# Side-chain swaps in a minibinder against a bacterial universal stress protein

The target is a bacterial nucleotide-binding universal stress protein of the UspA family.

Target sequence: MKRILLPIDGSKRSIKSIDLVKTLYKPDQVDVSIILVKEDDGIRSESDYKQIKEETMPFLDEVAGKLEGFNVTKHVRVGNAGEEILKFAESDETDIIIMTKSTRKGWTQMIGSVTAHVVKYAKCIVMIIPE

Starting binder sequence: MSEEEARRKLEELLRLMLEIAEEYARKTDFEFRIVEVGRRLHAYIKPKGAGPEAINIVAIPAGSDPYDSARTFKLAVEYVIANR

Predicted starting complex, target first:
């Protein structure tokens, strides 16, 4: 049983990783974790974290619904996206991280820093697919 | 795992990945570049003539099971070719 981690940022591009999972694997071959990391903006209380999870979980429910038949777990984290993805992957013993990359020019090319960080430091297989 | 064992696994993985890449480079219009980066293997996969925006990356860490990782690499290559 392979453990797959799909970092999801809410963009249309980030859900392409779902297509890859469905193409490569049958539901009985993998356990899928989807993770959304909210950047830390000064959140300090347990009630703030609870509110963030409540506001975010409906979106993750929608994403998980695209993986019908698969064993899917949903995870919301707050912090640095690259660090939280790597921490989760290590603690969960993730076998494969699948991410999309942005190819947009200009200001948005710096958004790929999360992808670069994960590729550099992951202890498991990382797949990066284009938009 | 010792550093020697991790290196042997990495070398076996490289051999397997190169065999796969050579096979698909012959059968398709895709090109492959496989390099060691920080004791990991990175494979960069794209159609010939495409720009860097079309690159898919598969990064595999040191100490991986060579045959299981090579199977995963082959599946990724097949996906990339089928979804160009």

All structures and binding outcomes described here are computational estimates, and none has been measured.

Trial 1. Swapping Thr72 to Glu, in the binder's second helix, is predicted to be neutral. The threonine rests against target Ile125. Glutamate keeps that contact, reaches target Ile96, and adds a salt bridge to target Lys2 and a hydrogen bond to target Tyr25. The cost of taking a carboxylate out of water may cancel these gains. The starting binder remains the best design so far.

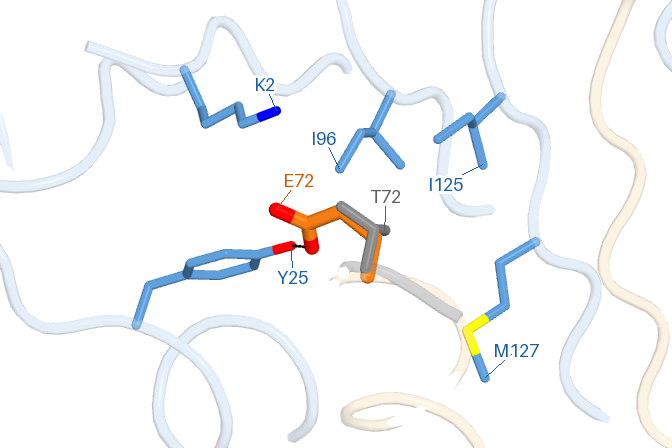
Thr72 to Glu beside target Lys2, Tyr25, Ile96 and Ile125, with the old side chain gray, the new one orange and target residues blue. In every panel, a dashed line is a polar contact in that particular model; some don't hold up in repeat predictions, and the text doesn't count them.

Trial 2. With Ala54 to Ser in a loop and Ile60 to Val in the third strand, the binder is predicted to bind far more weakly. Ala54 only grazes target Pro130, whereas Ile60 lies against target Ile125. The variant cannot be placed reliably on the target, so its contacts are unknown. Shortening the isoleucine may loosen a hydrophobic contact, but neither swap is tested alone.

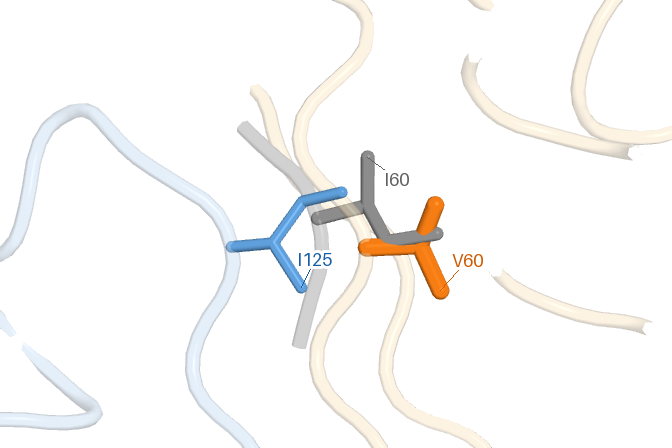
Ile60 to Val beside target Ile125, with the variant laid onto the earlier design's pose.

Trial 3. Ala54 to Ile and Thr72 to Met are together expected to hurt badly. Both put larger hydrophobic groups where the binder had small ones, near target Pro130 and Ile125 respectively, and no dependable complex emerges. Crowding is possible, although position 72 accepts a long glutamate, so length there is unlikely to be the whole explanation.

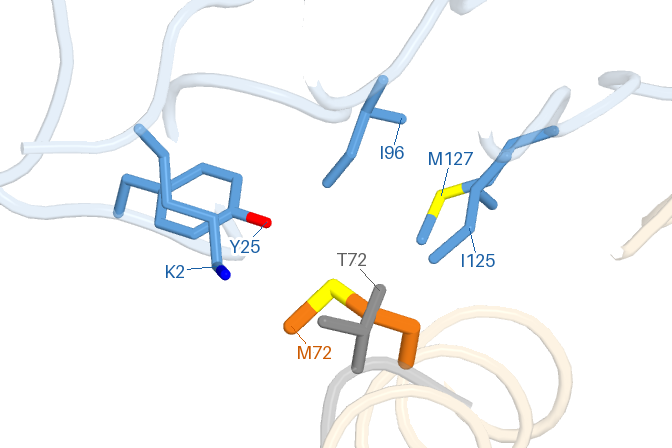
Thr72 to Met among target Lys2, Tyr25, Ile96, Ile125 and Met127.

Trial 4. Ala59 to Lys, in the binder's third strand, is predicted to be strongly deleterious. The alanine's backbone hydrogen-bonds to that of target Val126, pairing a binder strand with a target strand. With lysine, the binding geometry becomes uncertain. A long, charged side chain probably fits poorly among nearby hydrophobic residues such as target Val119.

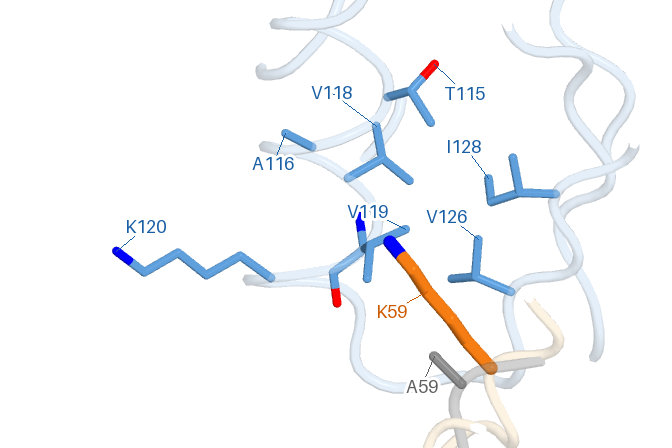
Ala59 to Lys, overlaid on the earlier design's pose, near target Val119, Lys120, Val126 and Ile128.

Trial 5. Combining Ala54 to Val with Ala59 to Arg is predicted to be very harmful. The original residues sit beside target Pro130 and Val126, and the model finds no convincing placement for their replacements. The loop swap may contribute, but the result agrees with trial 4 in suggesting that a long cationic group is unsuited to binder position 59.

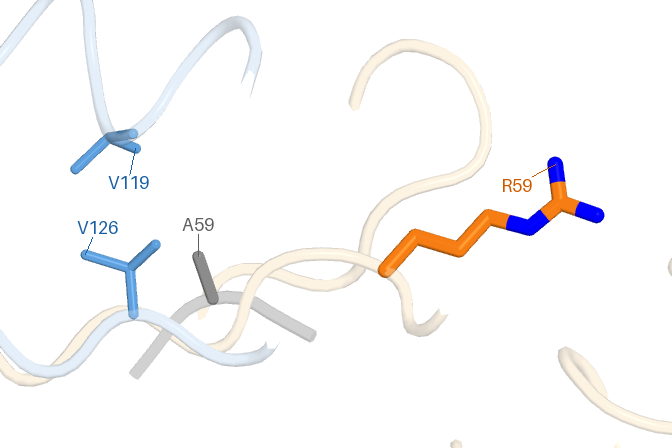
Ala59 to Arg beside target Val119 and Val126, with the variant set onto the earlier design's pose.

Trial 6. A binder carrying Glu53 to Leu in the loop and Ile57 to Gly in the third strand is predicted to bind much more weakly. Glu53 only brushes target Lys101 and Pro130, but Ile57 meets target Ile128 through both backbone hydrogen bonding and side-chain packing. The new contacts cannot be assigned. Glycine removes the side chain and makes the backbone more flexible, which could undermine the strand pairing.

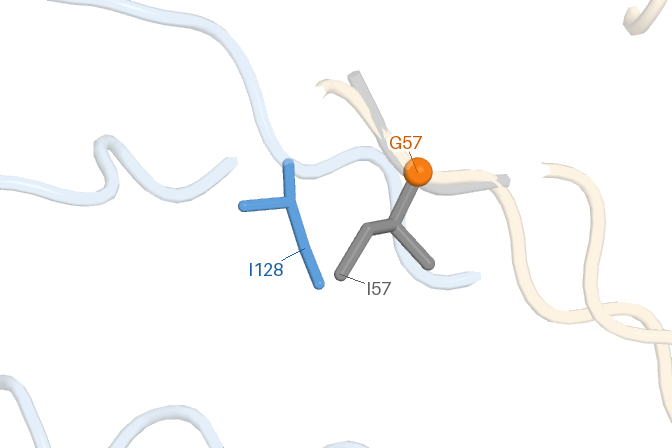
Ile57 to Gly beside target Ile128.

Trial 7. Leu75 to Ala and Tyr79 to Ile, both in the binder's second helix, are expected to hurt considerably. Tyr79 leans on Leu20 and Thr23 of a target helix, and Leu75 lightly touches target Leu24. The smaller replacements may fail to span the gap between the helices, though there is no trustworthy model of the complex to confirm this.

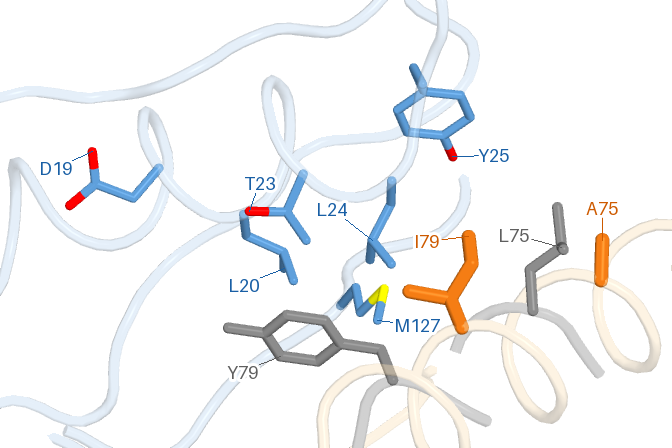
Tyr79 to Ile and Leu75 to Ala facing target Leu20, Thr23, Leu24 and Tyr25.

Trial 8. On its own, Pro61 to Ser in the binder's third strand is predicted to be highly deleterious. Proline nestles against target Lys123, Cys124 and Ile125, while the serine variant has no well-defined binding mode. Serine gives up both the ring's nonpolar surface and its restraint on the backbone, and either loss could matter.

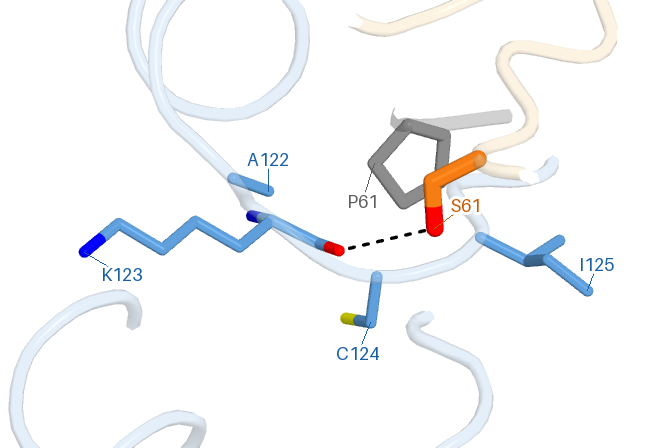
Pro61 to Ser beside target Ala122, Lys123, Cys124 and Ile125.

Trial 9. Glu53 to Pro with Ile57 to Ser yields a binder predicted to bind far more weakly. As in trial 6, a marginal loop contact changes along with the side chain that covers target Ile128, and the complex is no longer modelled with confidence. Losing the isoleucine is a plausible common cause, but both trials also remove binder Glu53.

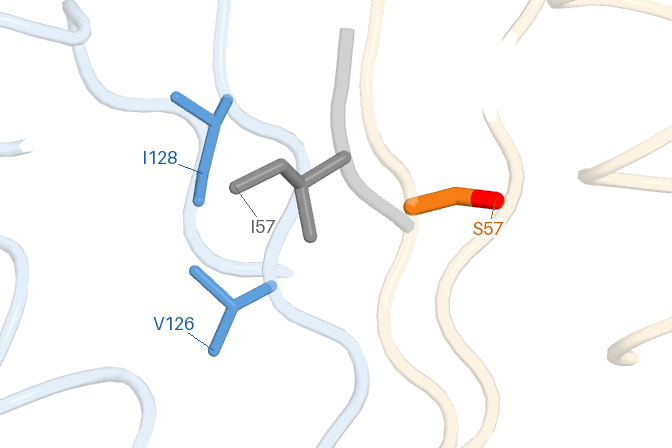
Ile57 to Ser near target Val126 and Ile128.

Trial 10. Pro61 to Glu is expected to hurt severely. The proline touches target Lys123, so an acid might seem a good match, yet no reliable bound arrangement results. As with serine, the likely lesson is that this site depends on proline's shape or rigidity. The starting binder is still the best design so far.

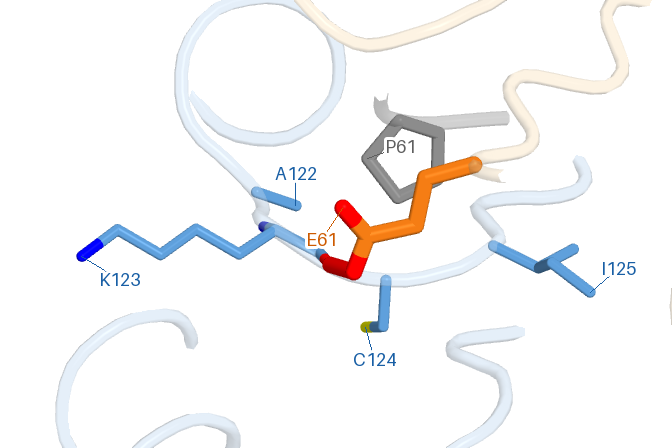
Pro61 to Glu beside target Lys123, Cys124 and Ile125.

Trial 11. With Ala59 to Val, the binder is predicted to bind far more tightly. Valine preserves the backbone hydrogen bond to target Val126 and adds packing against target Val119. Compact, nonpolar and branched at the beta carbon, it favors strand geometry and appears to fill space that alanine leaves open. This variant becomes the best design so far.

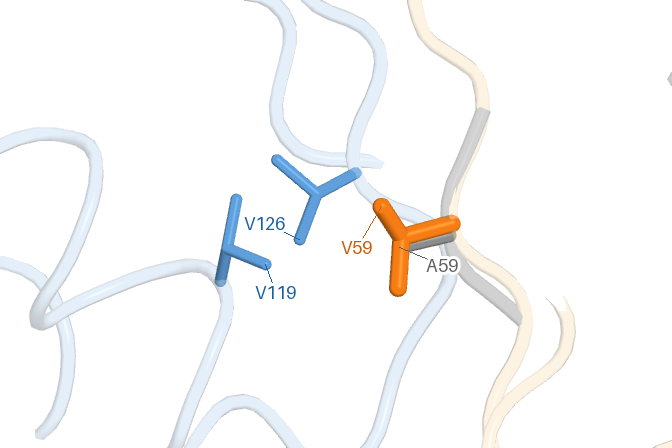
Ala59 to Val beside target Val119 and Val126.

Trial 12. Against that design, Pro61 to Met plus Tyr79 to Val is predicted to be very harmful. Methionine retains proline's contact with target Lys123 but loses Cys124. Val79 stays on target Leu20 and trades Thr23 for Leu24 and Met127, while binder Arg40 and Thr72 gain hydrogen bonds. These additions apparently cannot make up for losing one or both rings, and the swaps are dropped.

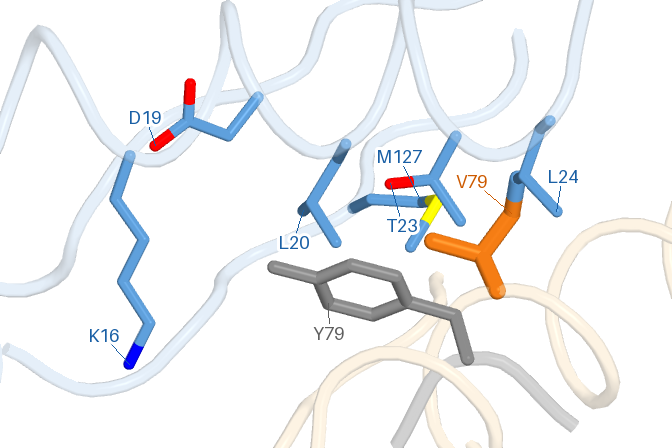
Tyr79 to Val among target Leu20, Thr23, Leu24 and Met127.

Trial 13. Ile55 to Asp, in the loop before the binder's third strand, is predicted to be harmless but no improvement. The backbone of Ile55 hydrogen-bonds to target Lys101, whereas aspartate only skims target Lys101, Ile128 and Pro130. The position does not seem to need a hydrophobic side chain. The swap is not carried forward.

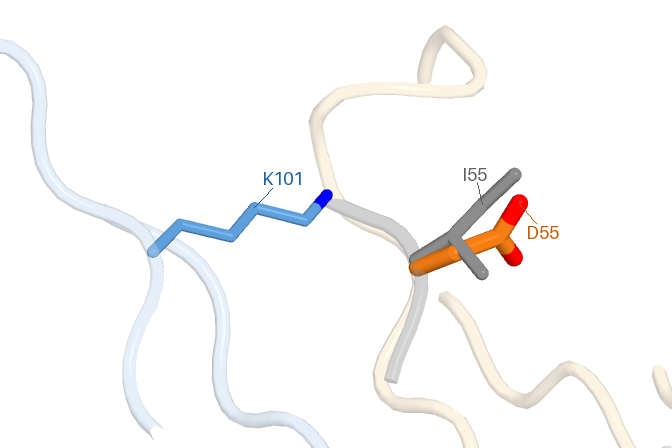
Ile55 to Asp near target Lys101.

Trial 14. Much weaker binding is predicted for Val59 to Thr with Ile60 to Met. Thr59 still meets target Val119 and Val126, and Met60 still lies on target Ile125, so the contacts do not explain the loss. A hydroxyl in a nonpolar site could be costly, as could a flexible methionine in place of a strand-favoring isoleucine. Neither swap is kept.

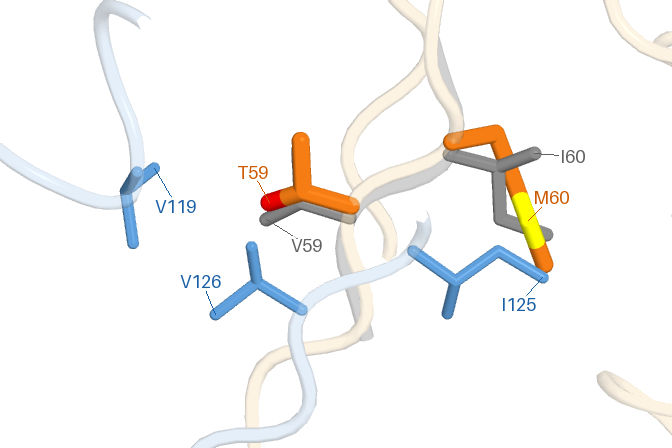
Val59 to Thr and Ile60 to Met with target Val119, Ile125 and Val126.

Trial 15. Val58 to Leu in the third strand and Asp68 to Thr in the second helix are predicted to be deleterious, though less so than the preceding pair. Leucine presses on target Ile125 and Met127, which valine hardly reaches, but threonine forfeits the salt bridge to target Lys2. Neighboring contacts also shift, and binder Ile57 loses its packing on target Ile128. Either the missing charge or a displaced strand could be responsible, and the pair is set aside.

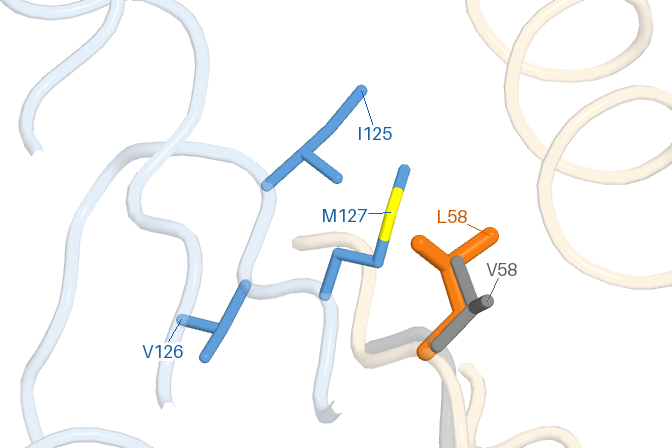
Val58 to Leu beside target Ile125, Val126 and Met127.

Trial 16. Ile55 to Glu in the loop and Val80 to Ala in the second helix are expected to help greatly. The direct contacts do not show why: position 55 keeps its backbone hydrogen bond to target Lys101, and position 80 has no consistent target contact before or after. Elsewhere, binder Leu75 gains packing on target Tyr25, binder Tyr79 reaches target Leu24, and binder Arg40 hydrogen-bonds to the backbone of target Val119. Glutamate may complement the nearby lysine's charge, or alanine may let the helix settle closer. Both swaps join Val59 in the best design so far.

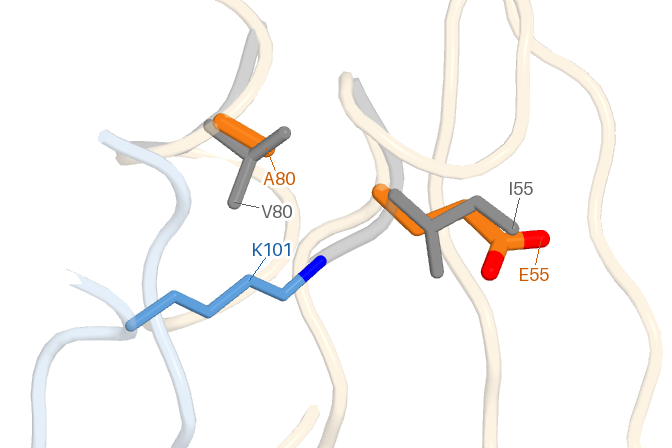
Ile55 to Glu and Val80 to Ala, shown with target Lys101.

Trial 17. After Val59 to Gly, the binder is predicted to bind far more weakly. The backbone hydrogen bond to target Val126 survives, but the side-chain contact with target Val119 disappears. Binder His42 now touches Val119, evidently without compensating. This supports the inference that valine contributes packing and strand stability, and Val59 stays.

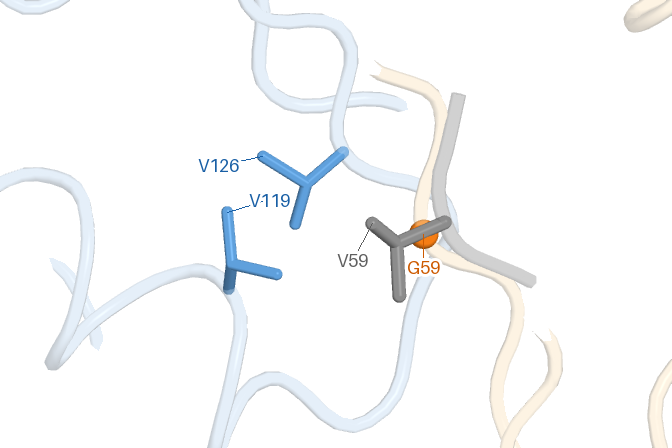
Val59 to Gly beside target Val119 and Val126.

Trial 18. Pro61 to Val is predicted to be strongly harmful. Like methionine, valine touches target Lys123 but loses Cys124. Nonpolar character alone therefore seems insufficient, which points to the particular shape or backbone constraint of proline. The swap is rejected.

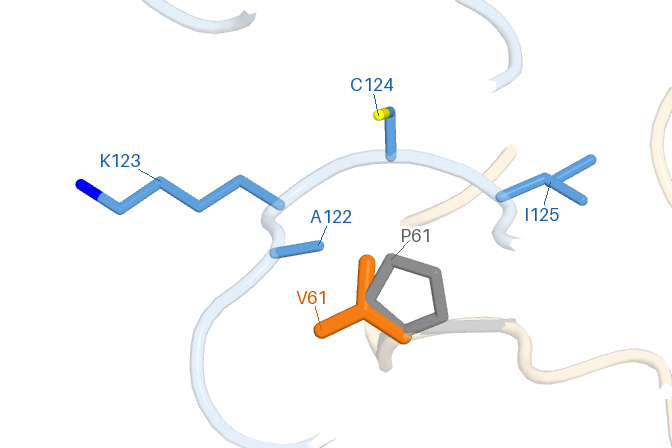
Pro61 to Val beside target Ala122, Lys123, Cys124 and Ile125.

The best design overall comes from trial 16. It carries Ile55 to Glu, Ala59 to Val and Val80 to Ala, and is predicted to bind far more tightly than the starting binder.

Final binder sequence: MSEEEARRKLEELLRLMLEIAEEYARKTDFEFRIVEVGRRLHAYIKPKGAGPEAENIVVIPAGSDPYDSARTFKLAVEYAIANR

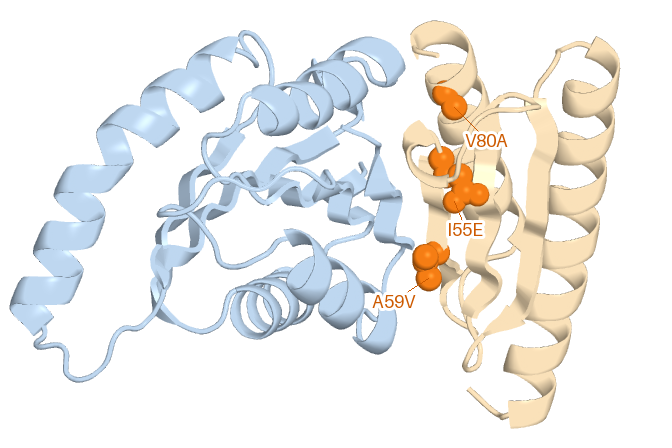
The whole final complex, with the target pale blue, the binder pale orange and the side chains that differ from the start as orange spheres.

The predictions favor a binder that pairs a strand with the backbone of target Val126 and Ile128 and supports it with closely fitted nonpolar side chains. The clearest preferences are valine at binder position 59, against target Val119, and proline at 61, against target Lys123 and Cys124. Isoleucines at 57 and 60, covering target Ile128 and Ile125, also appear worth keeping, although that evidence comes from paired swaps.

Around this strand, the favored design sets Leu75 and Tyr79 against the target patch of Leu20, Leu24 and Tyr25, and Ala76 against target Met127. Its Asp68 pairs with target Lys2, and its Arg40 hydrogen-bonds to the target backbone at Val119, Lys120 and Ala122. Binder Glu55 and Ala80 are favored as a pair.

The predictions argue against glycine or long cationic side chains at position 59, against replacing Pro61, and against trimming Leu75 and Tyr79 together. Extra contacts alone, such as those made by Glu72, are not enough to improve predicted binding.